# Interface edits to a minibinder against a Tumebacillus STAS domain-containing protein

Target, a STAS domain-containing protein from Tumebacillus: MLQYRLDVDTNRIYGERAEEILSSQHTHSLERLLPLTKPGFTVLIDLSKLNPEHLTLLTDNHPILLDYGVKRCAYLSSDYGTLGVLMKELRKRVAPPVERGYFTRRHDALRFLIEEKVEYAQ

Starting binder: MEKKFVTQKEILKILKLINPETGKEFEERVEKTGLKGKKKKLVNPRDIAGFILFEIAEKDPDMTDEEIDKFMKFIEENLEEMEKILEEIRQ

The predicted pose of the binder on its target:
Amino acid sequence: MLQYRLDVDTNRIYGERAEEILSSQHTHSLERLLPLTKPGFTVLIDLSKLNPEHLTLLTDNHPILLDYGVKRCAYLSSDYGTLGVLMKELRKRVAPPVERGYFTRRHDALRFLIEEKVEYAQ
Amino acid sequence: MEKKFVTQKEILKILKLINPETGKEFEERVEKTGLKGKKKKLVNPRDIAGFILFEIAEKDPDMTDEEIDKFMKFIEENLEEMEKILEEIRQ
């Protein structure tokens, strides 16, 4: 199960698998956090502990992120195959203007979320 | 070691050196999408190749999942050779 938290100072939602720290009362914690965000918020999802079957939950939540004005989403996994599966599923949805990035390193994912634009080396 | 960001030109050259046919196919997909103006500060050739692949896949509705998997497999199977060639072309 994915658990979400909001960092109000950075206006960023973090999602990750949490086994023993789940709130048993909130199966949709993302929906509780989104009203607390400001437009232009960013999202970082750590897939490292996710079961591949749980990737569909991420695709189902994408439209609600758009409704609240998400700016960028970063997906993190050390497993390149997992990133590929997620990317293939997400591109099949209605293509919104949200900038998405897929990273194997947390530092790169965070840099993507805070930078004004994505650049590759010249 | 001082790390330099890997360029799109370097990655395309590397992939063609590893496999001229598959590397050329990848380059043609990049050219079809017109991927420009987005730059990513990455020093790892795998990360840049993966980034470019995912960018073109999200922009090209004609690119099939099977074609994406082909390029993903190509990249993943050749990680060490990509690093080796990167150092060679920078000498």
């Amino acid at each position: 199960m994915l658990q979400y938290r909001l960092d109000v100072d950075t206006n960023r939602i973090y999602g990750e698998r949490a086994e023993e720290i789940l709130s048993s009362q909130h199966t949709h914690s993302l929906e509780r956090l989104l009203p607390l965000t400001k437009p232009g918020f960013t999202v970082l999802i750590d897939l490292s502990k996710l079961n591949p079957e749980h990737l569909t939950l991420l695709t189902d939540n994408h439209p609600i992120l758009l409704d609240y004005g998400v700016k960028r989403c970063a997906y993190l996994s050390s497993d390149y195959g997992t990133l590929g599966v997620l990317m293939k599923e997400l591109r099949k949805r209605v293509a919104p203007p949200v900038e998405r990035g897929y990273f194997t390193r947390r530092h790169d994912a965070l840099r993507f979320l805070i930078e004004e634009k994505v650049e590759y080396a010249q | 070691m001082e790390k330099k960001f890997v360029t799109q030109k370097e990655i395309l050259k590397i992939l063609k050196l590893i496999n001229p046919e598959t590397g050329k196919e990848f380059e043609e997909r990049v050219e079809k999408t017109g991927l420009k103006g987005k730059k990513k500060k990455l020093v790892n050739p795998r990360d840049i190749a993966g980034f470019i692949l995912f960018e073109i896949a999200e922009k090209d509705p004609d690119m099939t999942d099977e074609e994406i998997d082909k390029f993903m497999k190509f990249i993943e199977e050749n990680l060490e050779e990509m690093e080796k060639i990167l150092e060679e072309i920078r000498q």

All structures and outcomes below are computational predictions, and none has been confirmed by experiment.

## F5L/K39E/F51E/D69E

In the starting binder, the first incumbent, Asp69 forms a salt bridge with target Lys88 and Lys39 grazes target Glu119, while Phe5 and Phe51 have no stable partner. In a word, the prediction for F5L/K39E/F51E/D69E is worse. The variant has no reliable pose, so contacts cannot explain the loss.

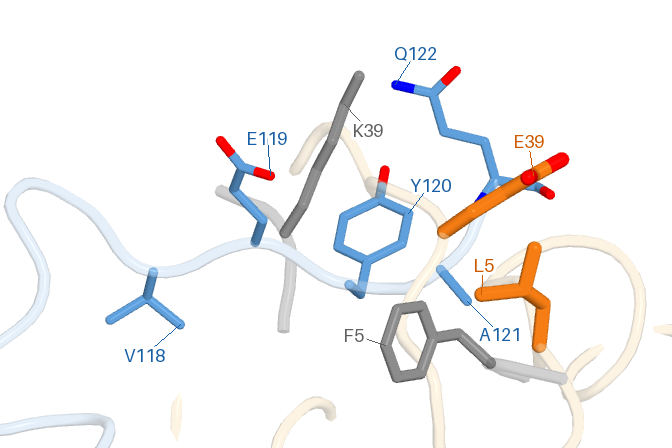
K39E and F5L overlaid on the incumbent's pose near target Glu119 and Tyr120, with old side chains gray, new ones orange and target residues blue. Here and below, any dashes link polar atoms that lie close in one sampled model; a bond that most other predictions lack is treated as absent in the text.

## K39A/K40R/D47E/D60P

Binder Asp47, in helix 3, hydrogen-bonds to target Thr104 and pairs with target Arg105; the three edited loop residues make little or no contact. With K39A/K40R/D47E/D60P, predicted binding deteriorates sharply. No dependable pose emerges, but the longer glutamate may misplace the carboxylate, or proline may strain its loop.

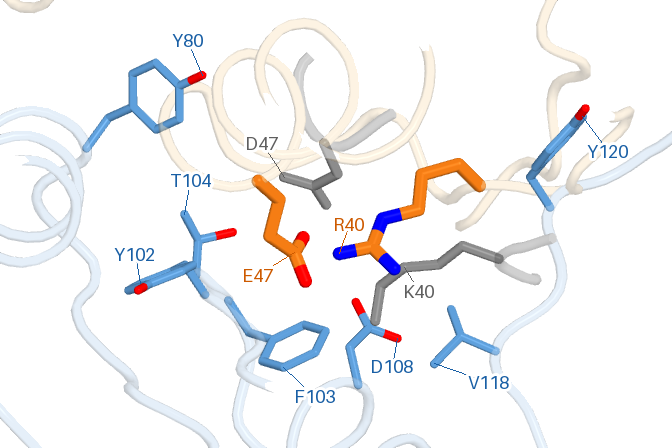
D47E and K40R overlaid on the incumbent's pose, with target Thr104 and Asp108.

## F5I/K38G/K39Y/I68Q

Binder Ile68, in helix 4, rests against target Met87, Lys88 and Arg91, whereas binder Phe5, Lys38 and Lys39 are peripheral. Introduced into the incumbent, F5I/K38G/K39Y/I68Q produces a loss in modelled binding. The pose is uncertain, though a polar amide plausibly suits the target's methionine less well than isoleucine does.

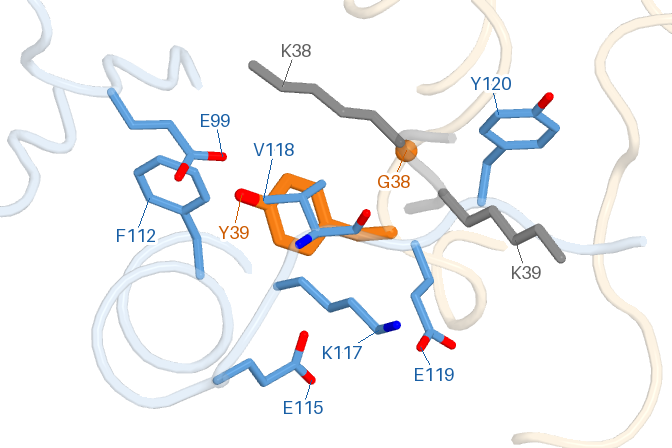
K39Y and K38G overlaid on the incumbent's pose, with target Val118, Glu119 and Tyr120.

## K39N/F54Y/E55M

Binder Phe54, in helix 3, sits among target Tyr80, Leu83, Gly84, Met87 and Tyr102; binder Lys39 and Glu55 add little contact. One would expect K39N/F54Y/E55M to bind far more weakly than the incumbent. Its placement is unreliable, but burying a hydroxyl in this largely nonpolar patch could be costly.

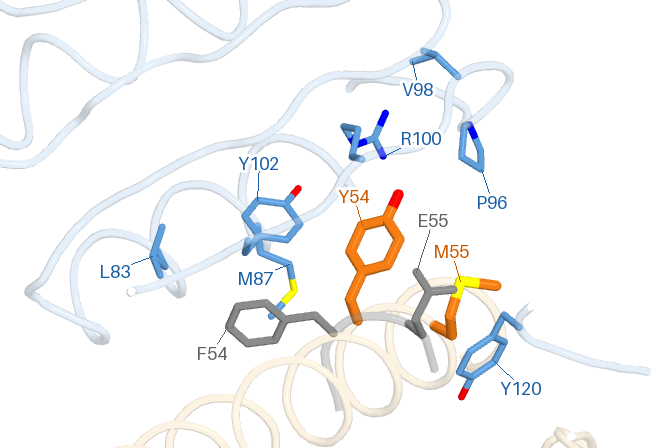
F54Y and E55M with target Leu83, Met87 and Tyr102.

## E58F/I75V/E76R

Binder Glu58 pairs with target Arg100, hydrogen-bonds to target Tyr102 and touches target Met87. In helix 4, binder Glu76 lies against target Tyr80, which binder Ile75 only brushes. E58F/I75V/E76R severely compromises predicted affinity. The new contacts are unresolved, but phenylalanine cannot supply glutamate's polar interactions, which may contribute.

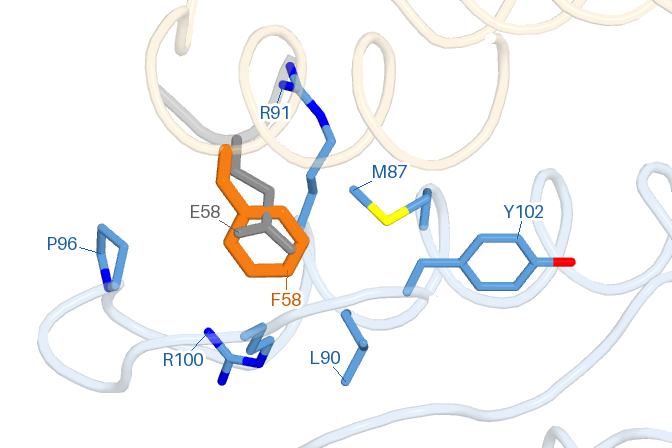
E58F with target Met87, Arg100 and Tyr102.

## K39Y/I68K/I75V

Of these binder residues, only Ile68 makes substantial contact, with target Met87, Lys88 and Arg91. The binder bearing K39Y/I68K/I75V is predicted to engage the target much less tightly than the incumbent does. No trustworthy pose results; repulsion between the new lysine and this basic target helix is one possible cause.

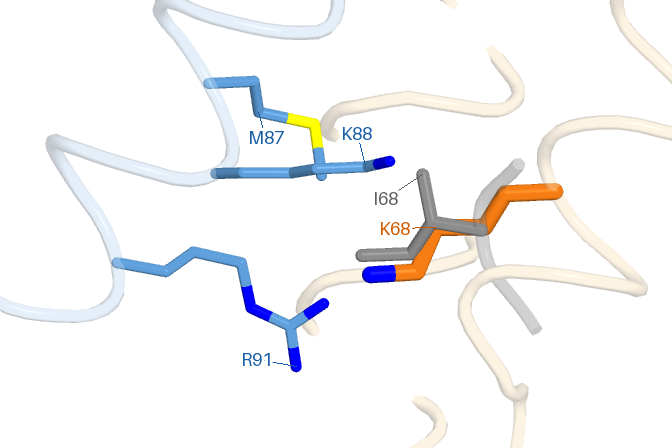
I68K with target Met87, Lys88 and Arg91.

## L17K/N44D/I48A

Binder Asn44, in the loop before helix 3, just reaches target Arg105, while binder Leu17 and Ile48 make no lasting contact. The computed verdict on L17K/N44D/I48A is better, and it becomes the incumbent.

Binder Asp44 now lies against target Arg105 in a salt bridge, and its backbone hydrogen-bonds to target Asp108. The pose shifts: the binder's Val43 backbone also bonds to that aspartate, and binder Leu42 and Arg46 reach target Phe103 and Thr104, respectively. Binder Asp47 gives up its salt bridge, and Phe54 loses target Leu83 and Gly84. The new charge pair is a plausible source of the gain, although binder Lys17 and Ala48, still without partners, could act through the fold.

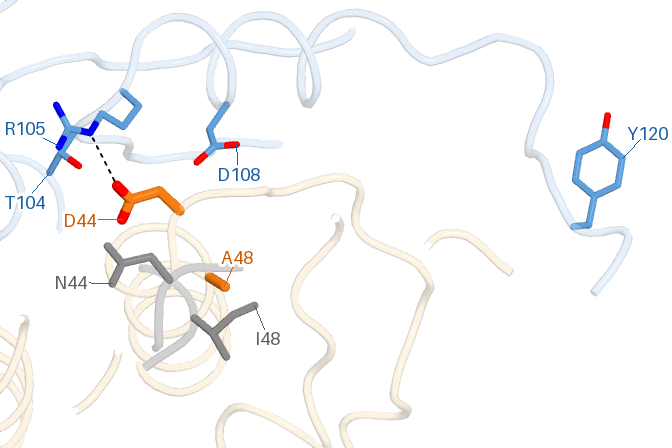
N44D and I48A with target Thr104, Arg105 and Asp108.

## E2Q/D44T/E76L

Binder Asp44 holds target Arg105 and Asp108, binder Glu76 leans on target Tyr80, and binder Glu2 has no partner. With E2Q/D44T/E76L, modelled binding falls steeply. Binder Leu76 keeps its contact, but Thr44 scarcely reaches the arginine and the Val43 backbone bond disappears. Losing the charge may loosen this loop, even though binder Asp47 regains its salt bridge.

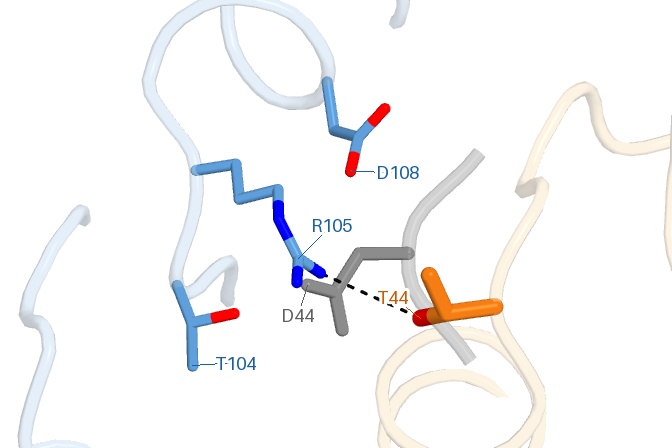
D44T with target Thr104, Arg105 and Asp108.

## L42F/V43K/D47V/A57R

Binder Asp47 hydrogen-bonds to target Thr104 and to the target backbone at Thr104 and Arg105. Binder Leu42 and Val43 together contact target Phe103, Asp108 and Arg111, and binder Ala57 meets target Met87 and Arg91. L42F/V43K/D47V/A57R produces a large loss in predicted binding. The pose is undetermined, but valine cannot replace aspartate's hydrogen bonds, and the added positive charges may repel nearby target arginines.

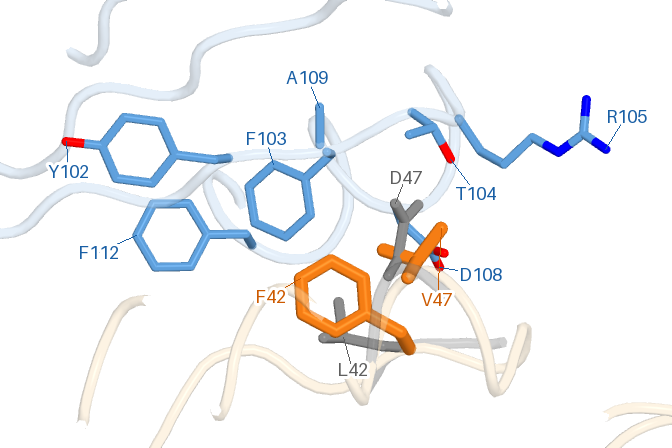
D47V and L42F overlaid on the incumbent's pose, with target Phe103, Thr104 and Arg105.

## F5L/K39R/F54L/E76Q

Binder Phe54 contacts target Tyr80, Met87 and Tyr102. Binder Phe5, Glu76 and, faintly, Lys39 touch target Arg111, Tyr80 and Val118, respectively. F5L/K39R/F54L/E76Q is expected to bind much more weakly than the incumbent. In a shifted pose, binder Gln76 retains target Tyr80 but binder Leu54 loses it, while binder Leu5, Arg39 and Leu42 disengage. Leucine may be too small to span the patch that the Phe54 ring covers.

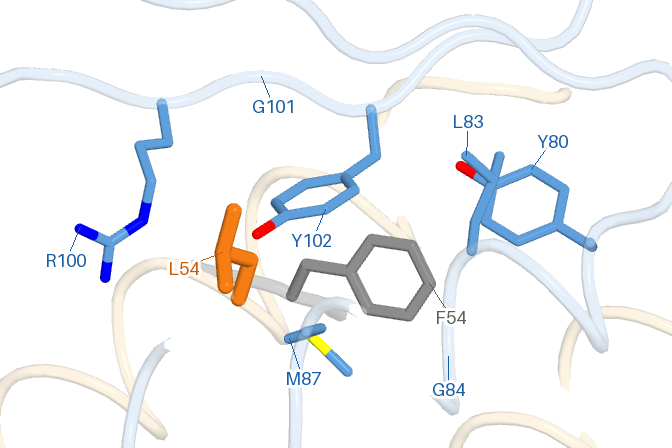
F54L with target Tyr80, Met87 and Tyr102.

## F5R/L42P/F54M

Binder Phe5 lies on target Arg111, binder Leu42 on target Phe103 and Asp108, and binder Phe54 in the patch around target Met87. F5R/L42P/F54M greatly reduces computed affinity. Binder Met54 keeps the packing and adds target Leu83, so the damage may lie elsewhere. Binder Arg5 brings like charge beside target Arg111, binder Pro42 loses target Phe103, and the loop's backbone bonds to target Asp108 vanish.

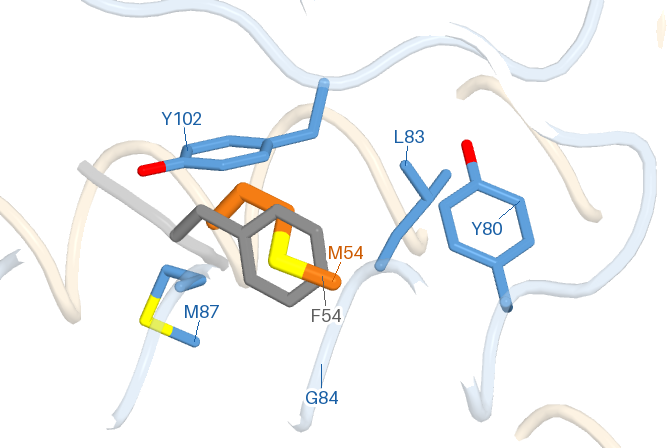
F54M with target Tyr80, Leu83, Met87 and Tyr102.

## L42V/R46M/D47Q

Binder Leu42, Arg46 and Asp47 together cover target Tyr80, Phe103, Thr104, Arg105 and Asp108. The binder bearing L42V/R46M/D47Q is modelled as engaging far less tightly than the incumbent. The pose moves, and binder Val42 and Met46 lose target Phe103 and Thr104, respectively. Binder Gln47 bonds to that threonine but no longer to the target backbone, and the loop releases its backbone bonds to target Asp108. A new salt bridge from binder Lys41 to target Glu115 apparently cannot compensate.

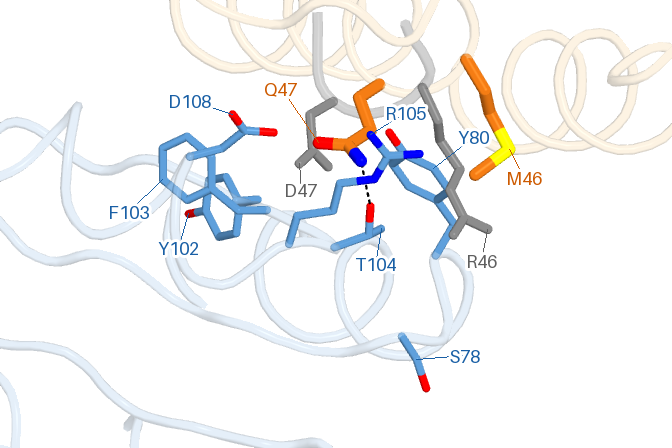
D47Q and R46M with target Tyr80, Thr104 and Arg105.

## F5Y/K39I/D44E/E76F

Binder Asp44 pairs with target Arg105, binder Phe5 and Glu76 rest on target Arg111 and Tyr80, and binder Lys39 is marginal. Put briefly, F5Y/K39I/D44E/E76F is predicted to be worse. Binder Glu44 hydrogen-bonds to target His107 but forms no salt bridge; binder Tyr5 makes only slight contact, and Phe76 keeps its partner. The pose shifts, loosening the packing around target Thr104. Length may therefore matter alongside charge at binder position 44.

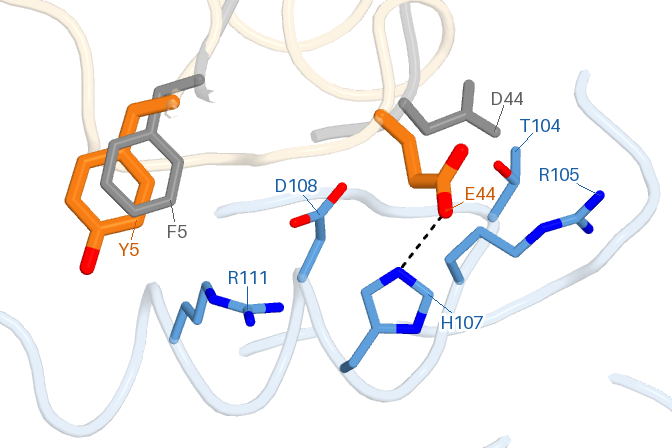
D44E and F5Y with target Arg105, His107 and Arg111.

## K9E/K40Q/K41P/P45L

Binder Lys41 skims target Asp108, Arg111, Lys117 and Val118, and binder Lys40 brushes target Glu99; binder Lys9 and Pro45 lack stable contacts. With K9E/K40Q/K41P/P45L, predicted binding improves, and all four edits pass into the new incumbent.

Binder Pro41 settles against target Arg111, while the other new residues have no steady partner. Binder Phe54 regains target Leu83, and binder Ile75 leaves target Tyr80. Proline may stiffen the loop in a binding shape, and removing three lysines may ease the approach to an arginine-rich surface, but no edit is tested alone.

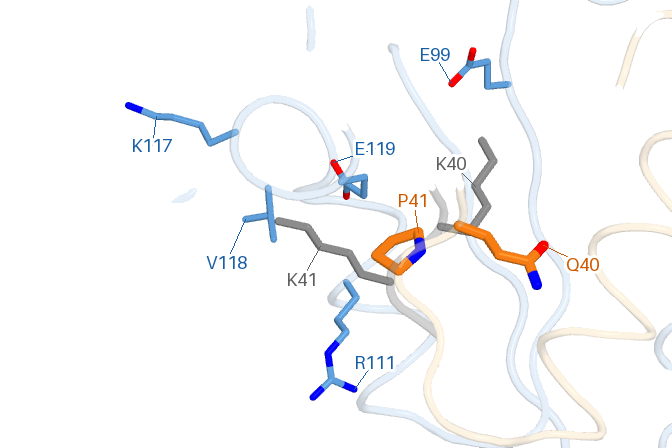
K41P and K40Q with target Glu99, Arg111 and Val118.

## K39Y/F54Y/D65N

Binder Asp65, in helix 4, touches target Lys88 and forms salt bridges with target Arg91 and Lys92. Binder Phe54 fills its nonpolar patch, and Lys39 now lies along target Tyr120 and Gln122. Introduced into the incumbent, K39Y/F54Y/D65N causes a large drop in computed binding. Binder Tyr54 keeps the same neighbours and Tyr39 moves to target Val118, but binder Asn65 loses the salt bridges. The missing charge is a likely contributor, possibly alongside a buried hydroxyl.

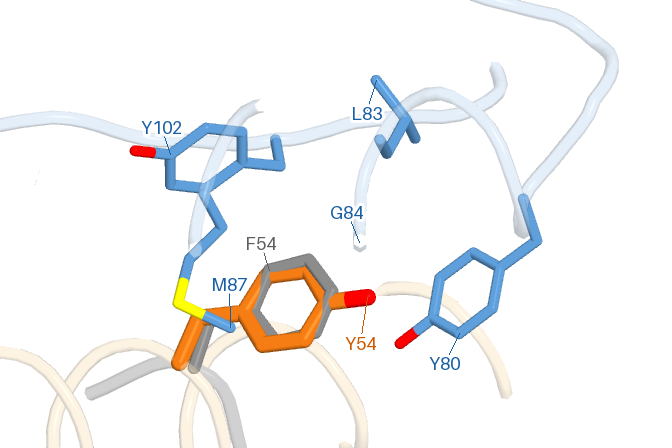
F54Y with target Tyr80, Leu83, Met87 and Tyr102.

## L42I/D47E/F54L/E58Q

Binder Leu42 and Asp47 meet target Phe103 and Asp108, binder Phe54 covers target Met87, and binder Glu58 pairs with target Arg100. One would expect L42I/D47E/F54L/E58Q to bind far more weakly. No reliable pose is available, but individually conservative changes in shape and charge may add up across the interface.

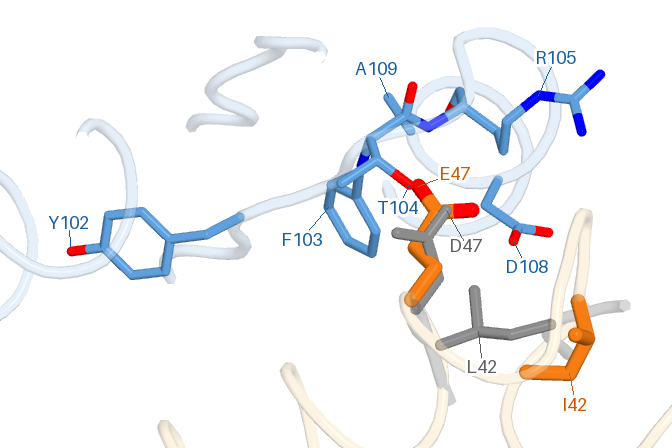
D47E and L42I overlaid on the incumbent's pose, with target Phe103, Thr104 and Asp108.

## K39S/D47Y/G50D/D60P

Binder Asp47 bonds to the target backbone, and binder Lys39 contacts target Tyr120 and Gln122. Binder Gly50 and Asp60 lightly touch target Tyr80 and Arg91. K39S/D47Y/G50D/D60P badly compromises modelled affinity. The pose is unresolved, though bulkier residues at binder positions 47 and 50 could hold helix 3 away from the target.

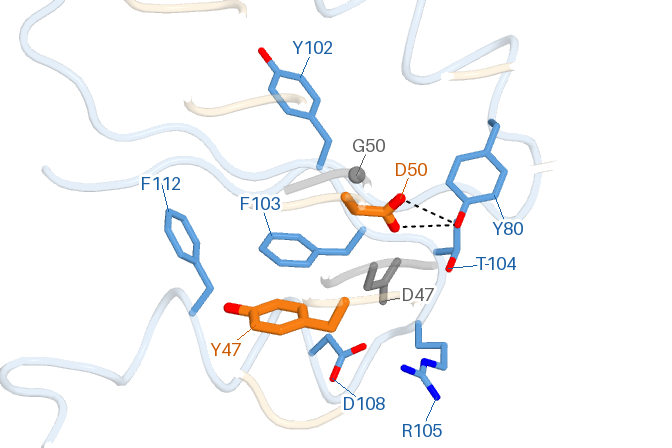
D47Y and G50D with target Tyr80, Phe103 and Thr104.

## R46Q/F51V/F54Y

Along helix 3, binder Arg46 touches target Tyr80 and Thr104, binder Phe51 meets target Phe103 and Phe112, and binder Phe54 occupies the patch around target Met87. The binder bearing R46Q/F51V/F54Y is predicted to hold the target much less tightly. Its contacts cannot be assigned, but reduced aromatic packing and the added hydroxyl are both candidate causes.

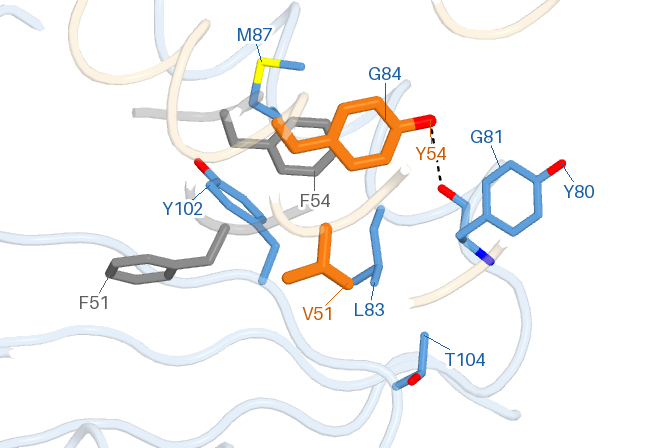
F54Y and F51V with target Tyr80, Met87 and Tyr102.

## D47F/E58M/D60E/I68V

Binder Asp47 and Glu58 make polar contacts with target Thr104, Arg105, Arg100 and Tyr102. Binder Ile68 rests on target Met87 and Lys88, and binder Asp60 grazes target Arg91. In short, the prediction for D47F/E58M/D60E/I68V is far worse. No credible pose emerges, perhaps because helix 3 loses the carboxylates that position it.

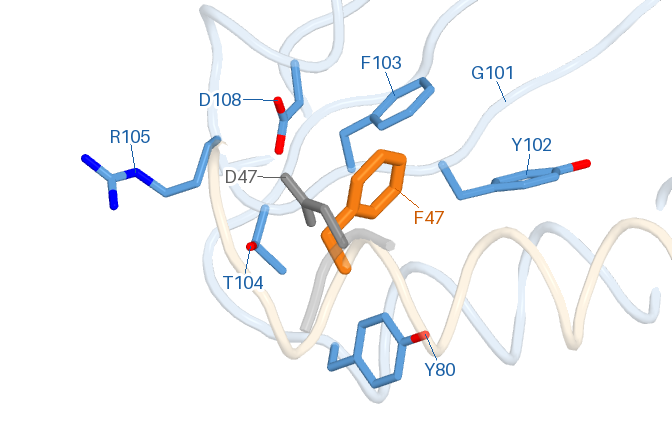
D47F overlaid on the incumbent's pose, with target Phe103, Thr104 and Arg105.

## The final design and what the predictions favor

The best design carries L17K/N44D/I48A and K9E/K40Q/K41P/P45L. It is predicted to bind far better than the starting binder, with a confidently modelled interface.

Final binder: MEKKFVTQEEILKILKKINPETGKEFEERVEKTGLKGKKQPLVDLRDAAGFILFEIAEKDPDMTDEEIDKFMKFIEENLEEMEKILEEIRQ

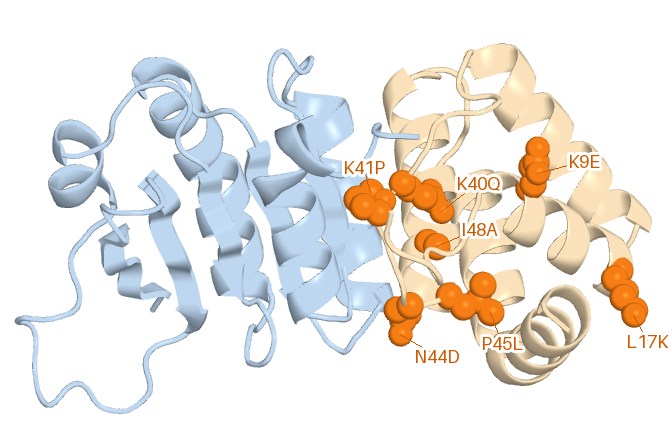
The final complex, with the target pale blue, the binder pale orange and side chains that differ from the start as orange spheres.

Because every variant combines edits, preferences at single positions are inferences. In the binder loop before helix 3, the predictions favor Pro41 against target Arg111, Leu42 against target Phe103, and a short acid, Asp44, paired with target Arg105. The loop's backbone hydrogen bonds to target Asp108 also appear important, as their loss repeatedly accompanies much weaker predicted binding.

In binder helix 3, they favor Asp47 bonding to the target backbone, phenylalanines at 51 and 54 on the nonpolar patches, and Glu58 beside target Arg100 and Tyr102. In binder helix 4, they favor acidic Asp65 and Asp69 facing target Lys88, Arg91 and Lys92, with nonpolar Ile68 on target Met87. Binder Met72, never edited, adds packing against target Tyr80 and Gly84.

The predictions disfavor lengthening or neutralizing the binder's aspartates at 44 and 47, removing the charge at 58 or 65, and replacing Phe54, even with tyrosine. They also argue against a polar residue at binder position 68 and against positive charge next to the target's arginines and lysines.